# Nanobody design against a HicB-like antitoxin

The target is a bacterial protein containing a HicB-like antitoxin domain.

Target sequence: MTSYIALIRKDPDTDFCVDFPDFPGCISAGLTMEEARVMAAEALAGHIANMKEDGDTIPDPSPLDVAMANPDNAGATPVLVRAGLRTLRI

Starting nanobody (numbered sequentially, not by an antibody scheme): QVQLVESGGGLVQAGGSLRLSCAASGRTFSIRLAGWFRQAPGKERDIVAAILWDTGSTYYADSVKGRFTISRDNAKNTVYLQMNSLKPEDTAVYYCNAAVDDGGLPYFYDSWGQGTQVTVSS

Every structure and outcome here is a prediction, with no binding experiment behind it.

## 1. Gly104Ser

With Gly104Ser the modelled interface improves, and this mutant becomes the running best. Neither residue keeps a stable hold on the target from this CDR3 position, so the contacts don't explain the gain. Serine is less flexible than glycine and may steady the loop.

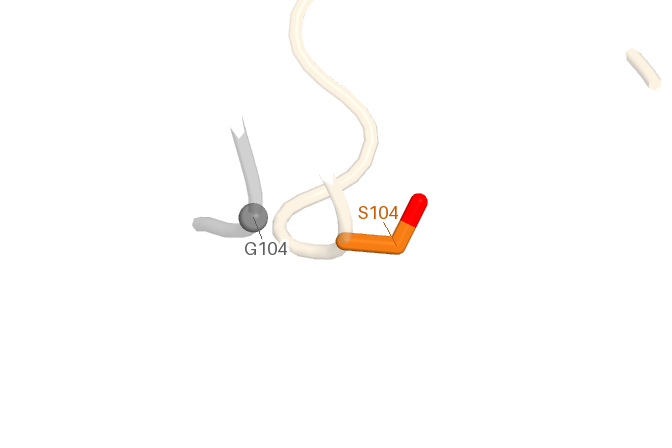
Gly104Ser, with the old residue gray and the new one orange; target residues, blue in other close-ups, are too distant to draw. The close-ups each come from a single predicted structure, whose polar contacts are dashed; the description keeps to bonds found in a majority of the models.

## 2. Leu52Phe + Asp101Asn

Leu52Phe + Asp101Asn is a far poorer predicted binder and is discarded. In the running best, CDR2's Leu52 rests against target Leu64 and Leu80, while CDR3's Asp101 forms a salt bridge with target Arg82. The mutant cannot be placed reliably on the target. Phenylalanine may crowd the leucines, and asparagine removes a complementary charge, but their effects can't be separated.

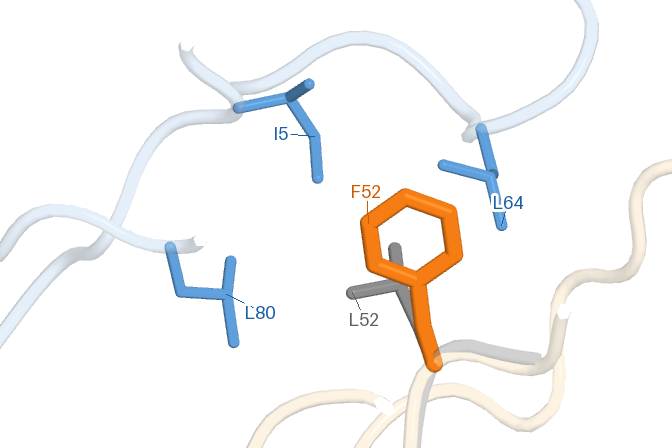
Leu52Phe, superimposed on the earlier pose, with target Ile5, Leu64 and Leu80.

## 3. Thr58Val

Thr58Val performs about the same in silico, so it isn't kept. Either side chain only grazes target Leu64 and Asp65 from CDR2, suggesting that threonine's hydroxyl contributes little. The backbone of binder Pro106 gains a hydrogen bond to target Arg82, without evident benefit.

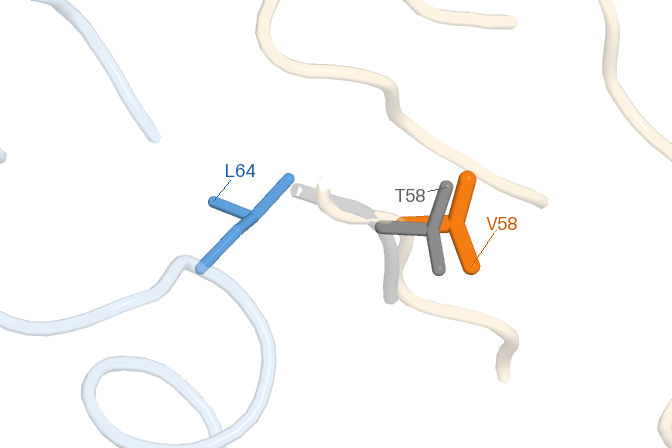
Thr58Val beside target Leu64.

## 4. Thr55Ser + Gly103Pro

Thr55Ser + Gly103Pro outperforms the running best in silico, and both edits carry forward. CDR2 position 55 makes no lasting contact before or after. In CDR3, the new Pro103 brushes target Arg86, and binder Asp101 gains a salt bridge to that arginine. Proline may stiffen the loop in a useful shape, though this pair alone can't assign the credit.

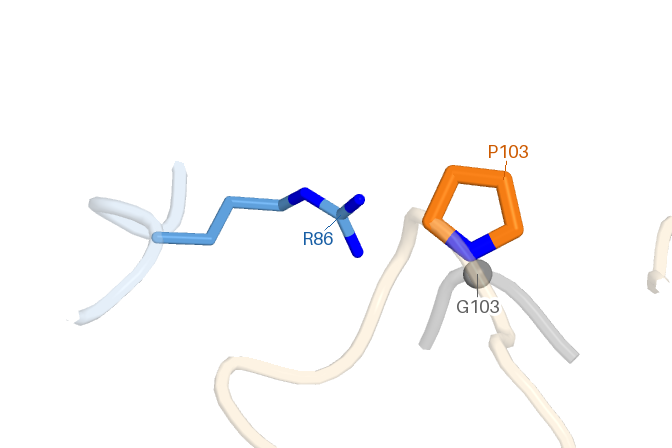
Gly103Pro near target Arg86.

## 5. Asp101Glu

The modelled interface deteriorates with Asp101Glu, so aspartate stays. Glutamate still pairs with target Arg82 and also lies against it, but the salt bridge to target Arg86 disappears. Since the charge is unchanged, the extra methylene probably puts the carboxylate where the arginines can no longer share it.

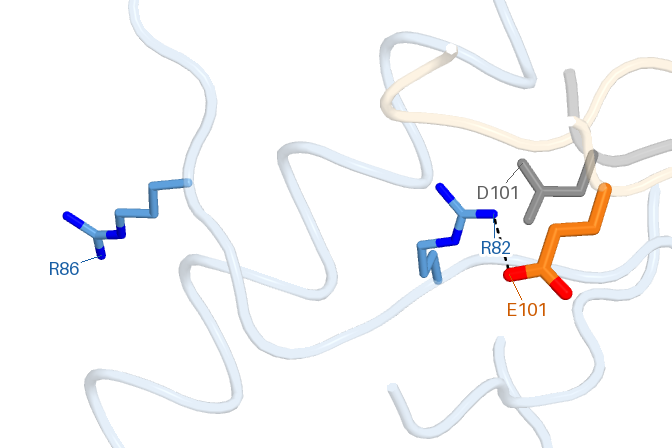
Asp101Glu with target Arg82 and Arg86.

## 6. Leu33Ile

Leu33Ile underperforms badly in silico and is dropped. CDR1's Leu33 sits against target Pro78 and Val79, whereas the mutant has no dependable binding orientation. Isoleucine is similarly hydrophobic but branches closer to the backbone, which may spoil the fit against this target strand.

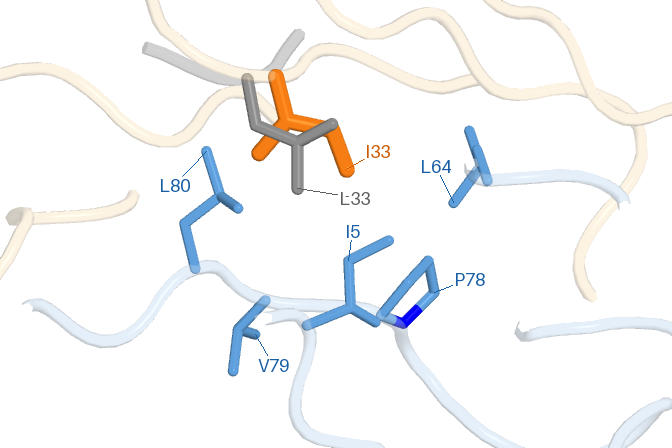
Leu33Ile with target Ile5, Leu64, Pro78, Val79 and Leu80.

## 7. Ala99Gln

Ala99Gln is a better predicted binder and takes over as the running best. From CDR3, alanine scarcely reaches target Arg37 and Leu80. Glutamine packs against target Arg37 and Val79, and hydrogen bonds to Arg37 and the backbone of target Pro78 and Leu80. Binder Leu52 also regains its packing on target Leu80.

An amide can both donate and accept hydrogen bonds, so glutamine plausibly fills a gap while satisfying the strand's exposed backbone groups.

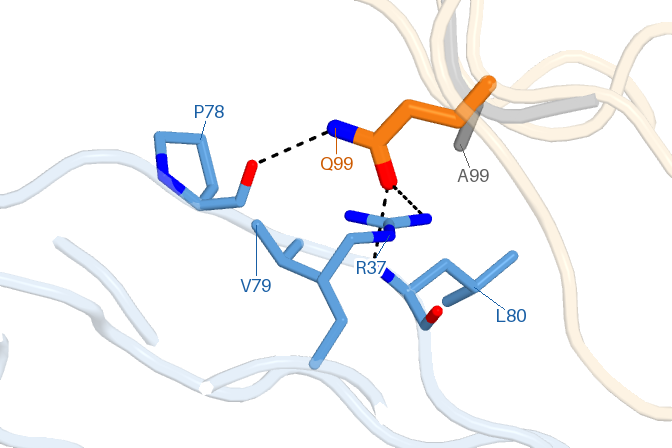
Ala99Gln with target Arg37, Pro78, Val79 and Leu80.

## 8. Leu52Ile + Thr58Val

With Leu52Ile + Thr58Val, the modelled interface deteriorates sharply, and neither edit is retained. Binder Ile52 keeps target Leu64 but loses target Leu80, which binder Arg32 also stops packing against. Binder Val58 remains peripheral, and new packing of binder Asp110 on target Arg37 doesn't compensate. Since Thr58Val was neutral earlier, the altered branching at position 52 is the likelier cause.

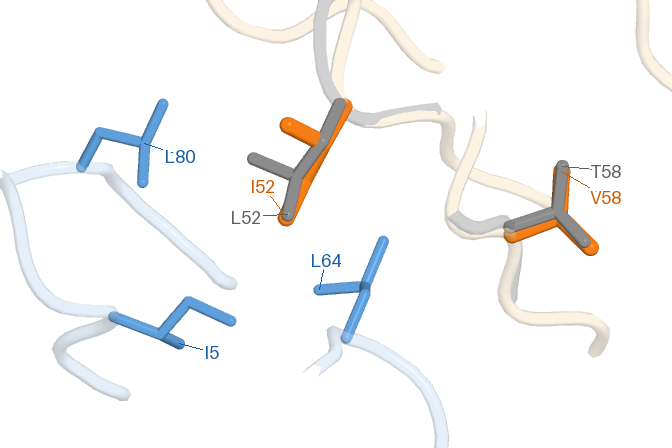
Leu52Ile + Thr58Val with target Ile5, Leu64 and Leu80.

## 9. Arg32Gln + Thr58Val

Arg32Gln + Thr58Val roughly ties the running best in silico and doesn't replace it. CDR1's Arg32 leans on target Leu80, while glutamine only skims it. Binder position 58 stays at the margin of target Leu64 and Asp65. Both edits seem tolerated, although a pair could hide opposing effects.

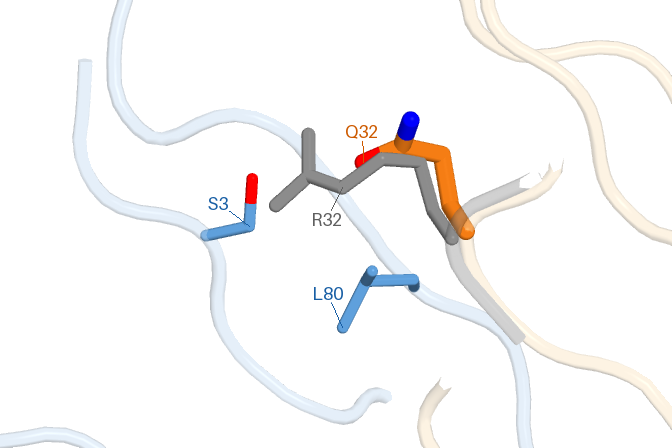
Arg32Gln in the double mutant, with target Ser3 and Leu80.

## 10. Arg32Gln

Alone, Arg32Gln is a comparable predicted binder and isn't adopted. Contact with target Leu80 again thins out, and binder Tyr107 loses its hydrogen bond to target Glu42. Neither interaction appears essential in this setting.

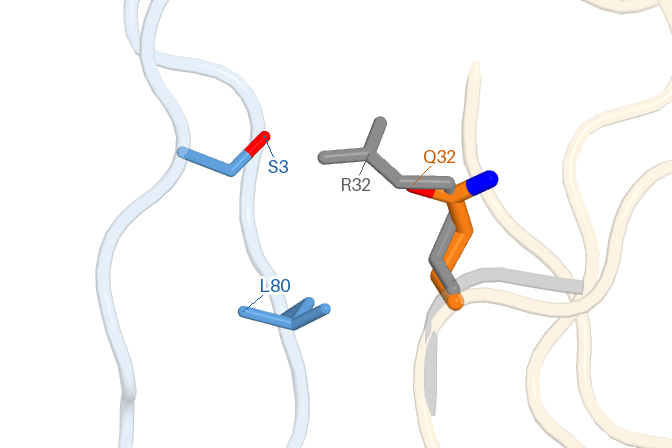
Arg32Gln alone, with target Ser3 and Leu80.

## 11. Thr58Val + Pro106Thr

Thr58Val + Pro106Thr underperforms in silico and is set aside. Binder position 58 keeps its faint contacts. In CDR3, Thr106 preserves the backbone hydrogen bond to target Arg82 but loses proline's packing on target Leu88. The backbone of binder Asp102 releases target Arg86, and binder Tyr107 trades its contacts with target Ala41 and Glu42 for a hydrogen bond to target Glu34. Such scattered changes suggest that the loop shifts without the proline ring.

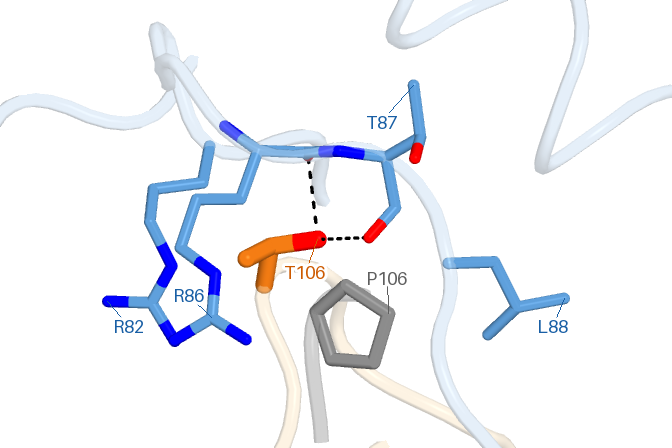
Pro106Thr with target Arg82, Arg86, Thr87 and Leu88.

## 12. Leu105Gly

Leu105Gly gives a poorer predicted binder, so leucine remains. Target Arg86 loses its hydrogen bonds to the CDR3 backbone at positions 102 and 105. Binder Pro106 also comes off target Leu88, and binder Arg32 off target Leu80. Glycine could make the same backbone bond as leucine, so the likely problem is a looser loop.

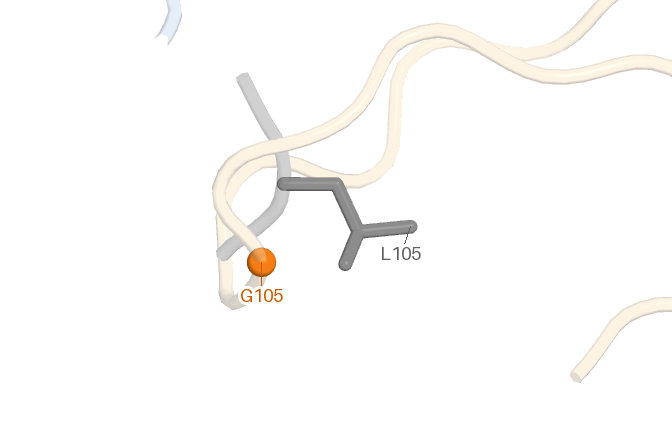
Leu105Gly, with the old binder superimposed on the new pose and no target residue near enough to draw.

## 13. Asp110Asn

Asp110Asn makes a much poorer predicted binder and is rejected. CDR3's Asp110 forms a salt bridge with target Arg37, and no trustworthy complex emerges for the mutant. Asparagine is nearly the same size but neutral, which points to the negative charge as the important feature.

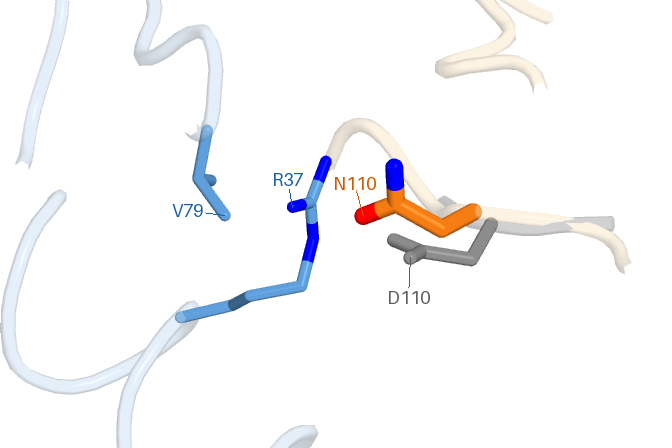
Asp110Asn, overlaid on the earlier pose, with target Arg37 and Val79.

## 14. Thr58Val

On the current running best, Thr58Val leaves predicted binding about level and again isn't kept. It still just brushes target Leu64 and Asp65, while binder Asp110 adds packing on target Arg37. This strengthens the case that Leu52Ile and Pro106Thr cause the losses in mutants 8 and 11.

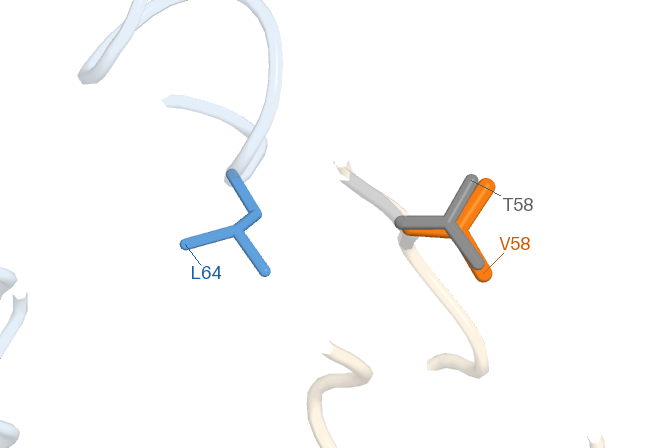
Thr58Val next to target Leu64.

## 15. Ser57Leu

Ser57Leu underperforms by a wide margin in silico and goes no further. Both residues contact target Pro63 from CDR2, but only serine hydrogen bonds to the backbone of target Leu64. Binder Tyr107 gains packing on target Leu85, while binder Arg32 loses target Leu80. Replacing a small, well-placed hydroxyl with nonpolar bulk is the probable cost.

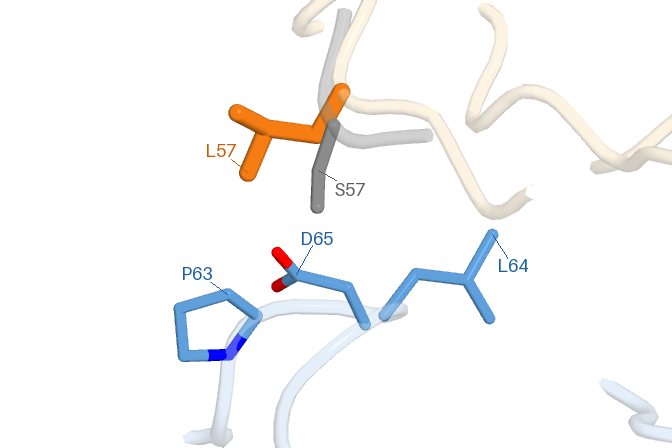
Ser57Leu with target Pro63, Leu64 and Asp65.

## 16. Ala50Leu

The modelled interface holds steady with Ala50Leu, and the running best stands. CDR2's Ala50 lightly touches target Leu64, whereas leucine packs against target Pro78. There seems to be room for a larger side chain, but filling it brings no clear advantage.

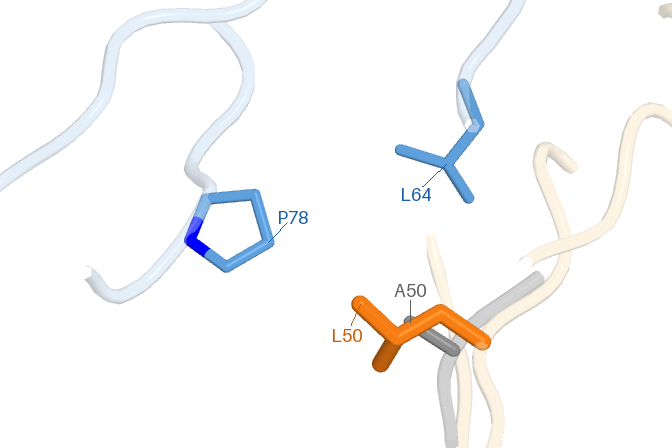
Ala50Leu with target Leu64 and Pro78.

## 17. Tyr109Arg

Tyr109Arg is a far poorer predicted binder and is abandoned. CDR3's Tyr109 has only glancing contact with target Arg37, yet the mutant can't be positioned with confidence, so lost contacts explain little. The new arginine might repel target Arg37 or compete for binder Asp110, or the aromatic ring may support the loop.

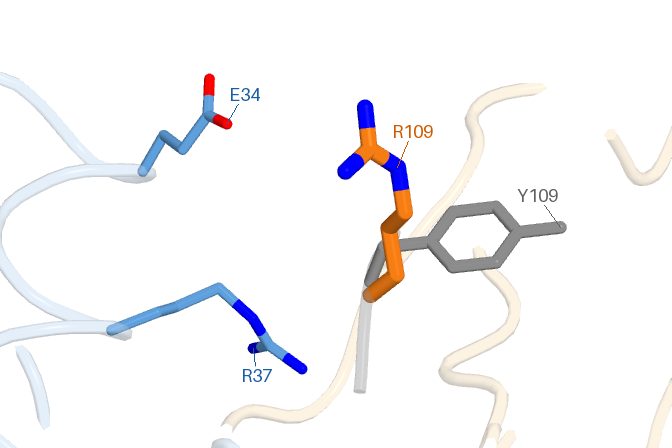
Tyr109Arg, placed on the earlier pose, with target Glu34 and Arg37.

## 18. Ser104Asn

Ser104Asn makes little difference in silico, so serine is retained. Both small polar residues sit at the fringe of target Leu88. That fits the idea that this CDR3 position gains from replacing glycine more than from any particular contact.

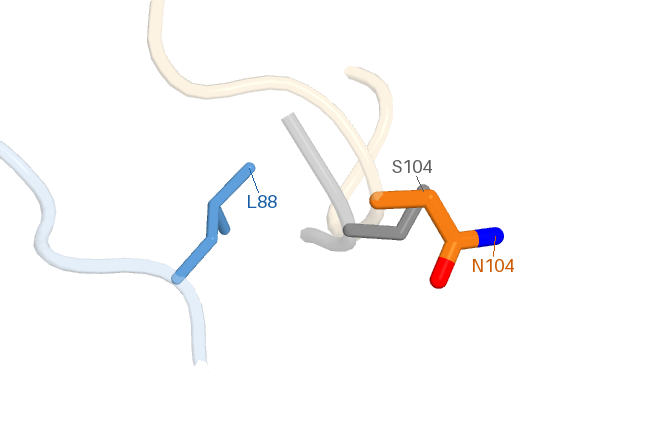
Ser104Asn near target Leu88.

## 19. Pro103Gly

With the reversion Pro103Gly, the modelled interface deteriorates, and proline stays. Proline only grazes target Arg86 and Leu88, and glycine makes no stable contact. More tellingly, binder Asp102 and Leu105 lose their backbone hydrogen bonds to target Arg86, while binder Arg32 leaves target Leu80. Because binder Ser55 is still present, this isolates a benefit from proline, probably through loop rigidity.

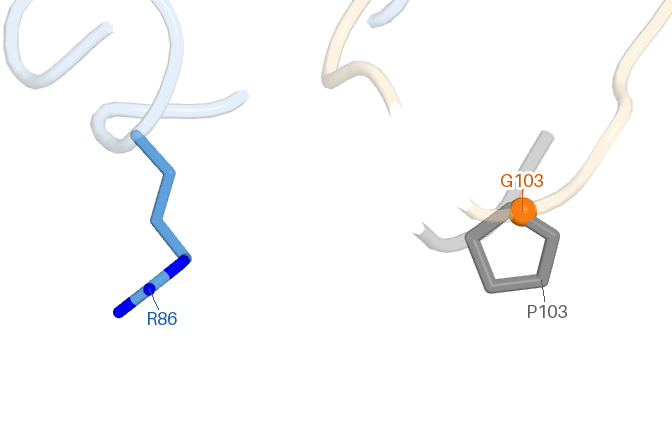
Pro103Gly with target Arg86.

## What this target wants from a binder

The overall best is mutant 7, carrying Thr55Ser + Ala99Gln + Gly103Pro + Gly104Ser. It is a far better predicted binder than the start, with moderate confidence in the modelled interface. Thr55Ser is never tested alone.

Final sequence: QVQLVESGGGLVQAGGSLRLSCAASGRTFSIRLAGWFRQAPGKERDIVAAILWDSGSTYYADSVKGRFTISRDNAKNTVYLQMNSLKPEDTAVYYCNAQVDDPSLPYFYDSWGQGTQVTVSS

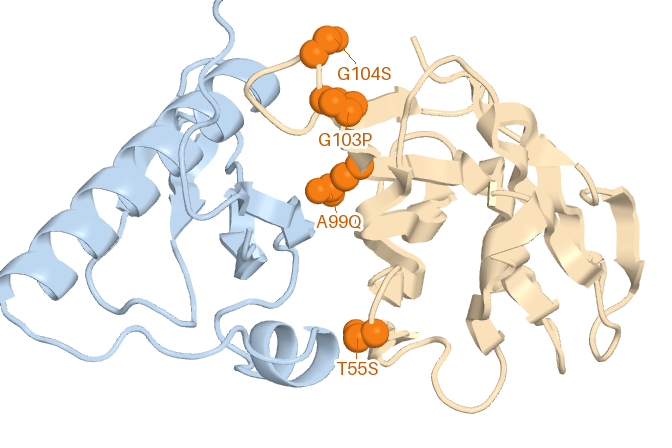
The final complex, with the target pale blue, the binder pale orange and side chains differing from the start as orange spheres.

The predictions favor closely fitted hydrophobic side chains over the target's Pro78 to Leu80 strand and Leu64, particularly binder Leu33 and Leu52, with binder Phe37, Ile47, Tyr59 and Phe108 packing around them. They also favor polar groups that reach the target backbone, namely binder Ser57 and Gln99.

The target's arginines are best met by aspartates, with binder Asp101 facing target Arg82 and Arg86, and binder Asp110 facing target Arg37. Binder Pro103 and Pro106 appear to hold CDR3 where its backbone can hydrogen bond to target Arg82 and Arg86.

On the binder, the predictions argue against isoleucine at 33 or 52, leucine at 57, a longer acid at 101, glycine at 103 to 105, arginine at 109 and loss of charge at 110. Positions 32, 50 and 58 tolerate the edits tried, without predicted gain.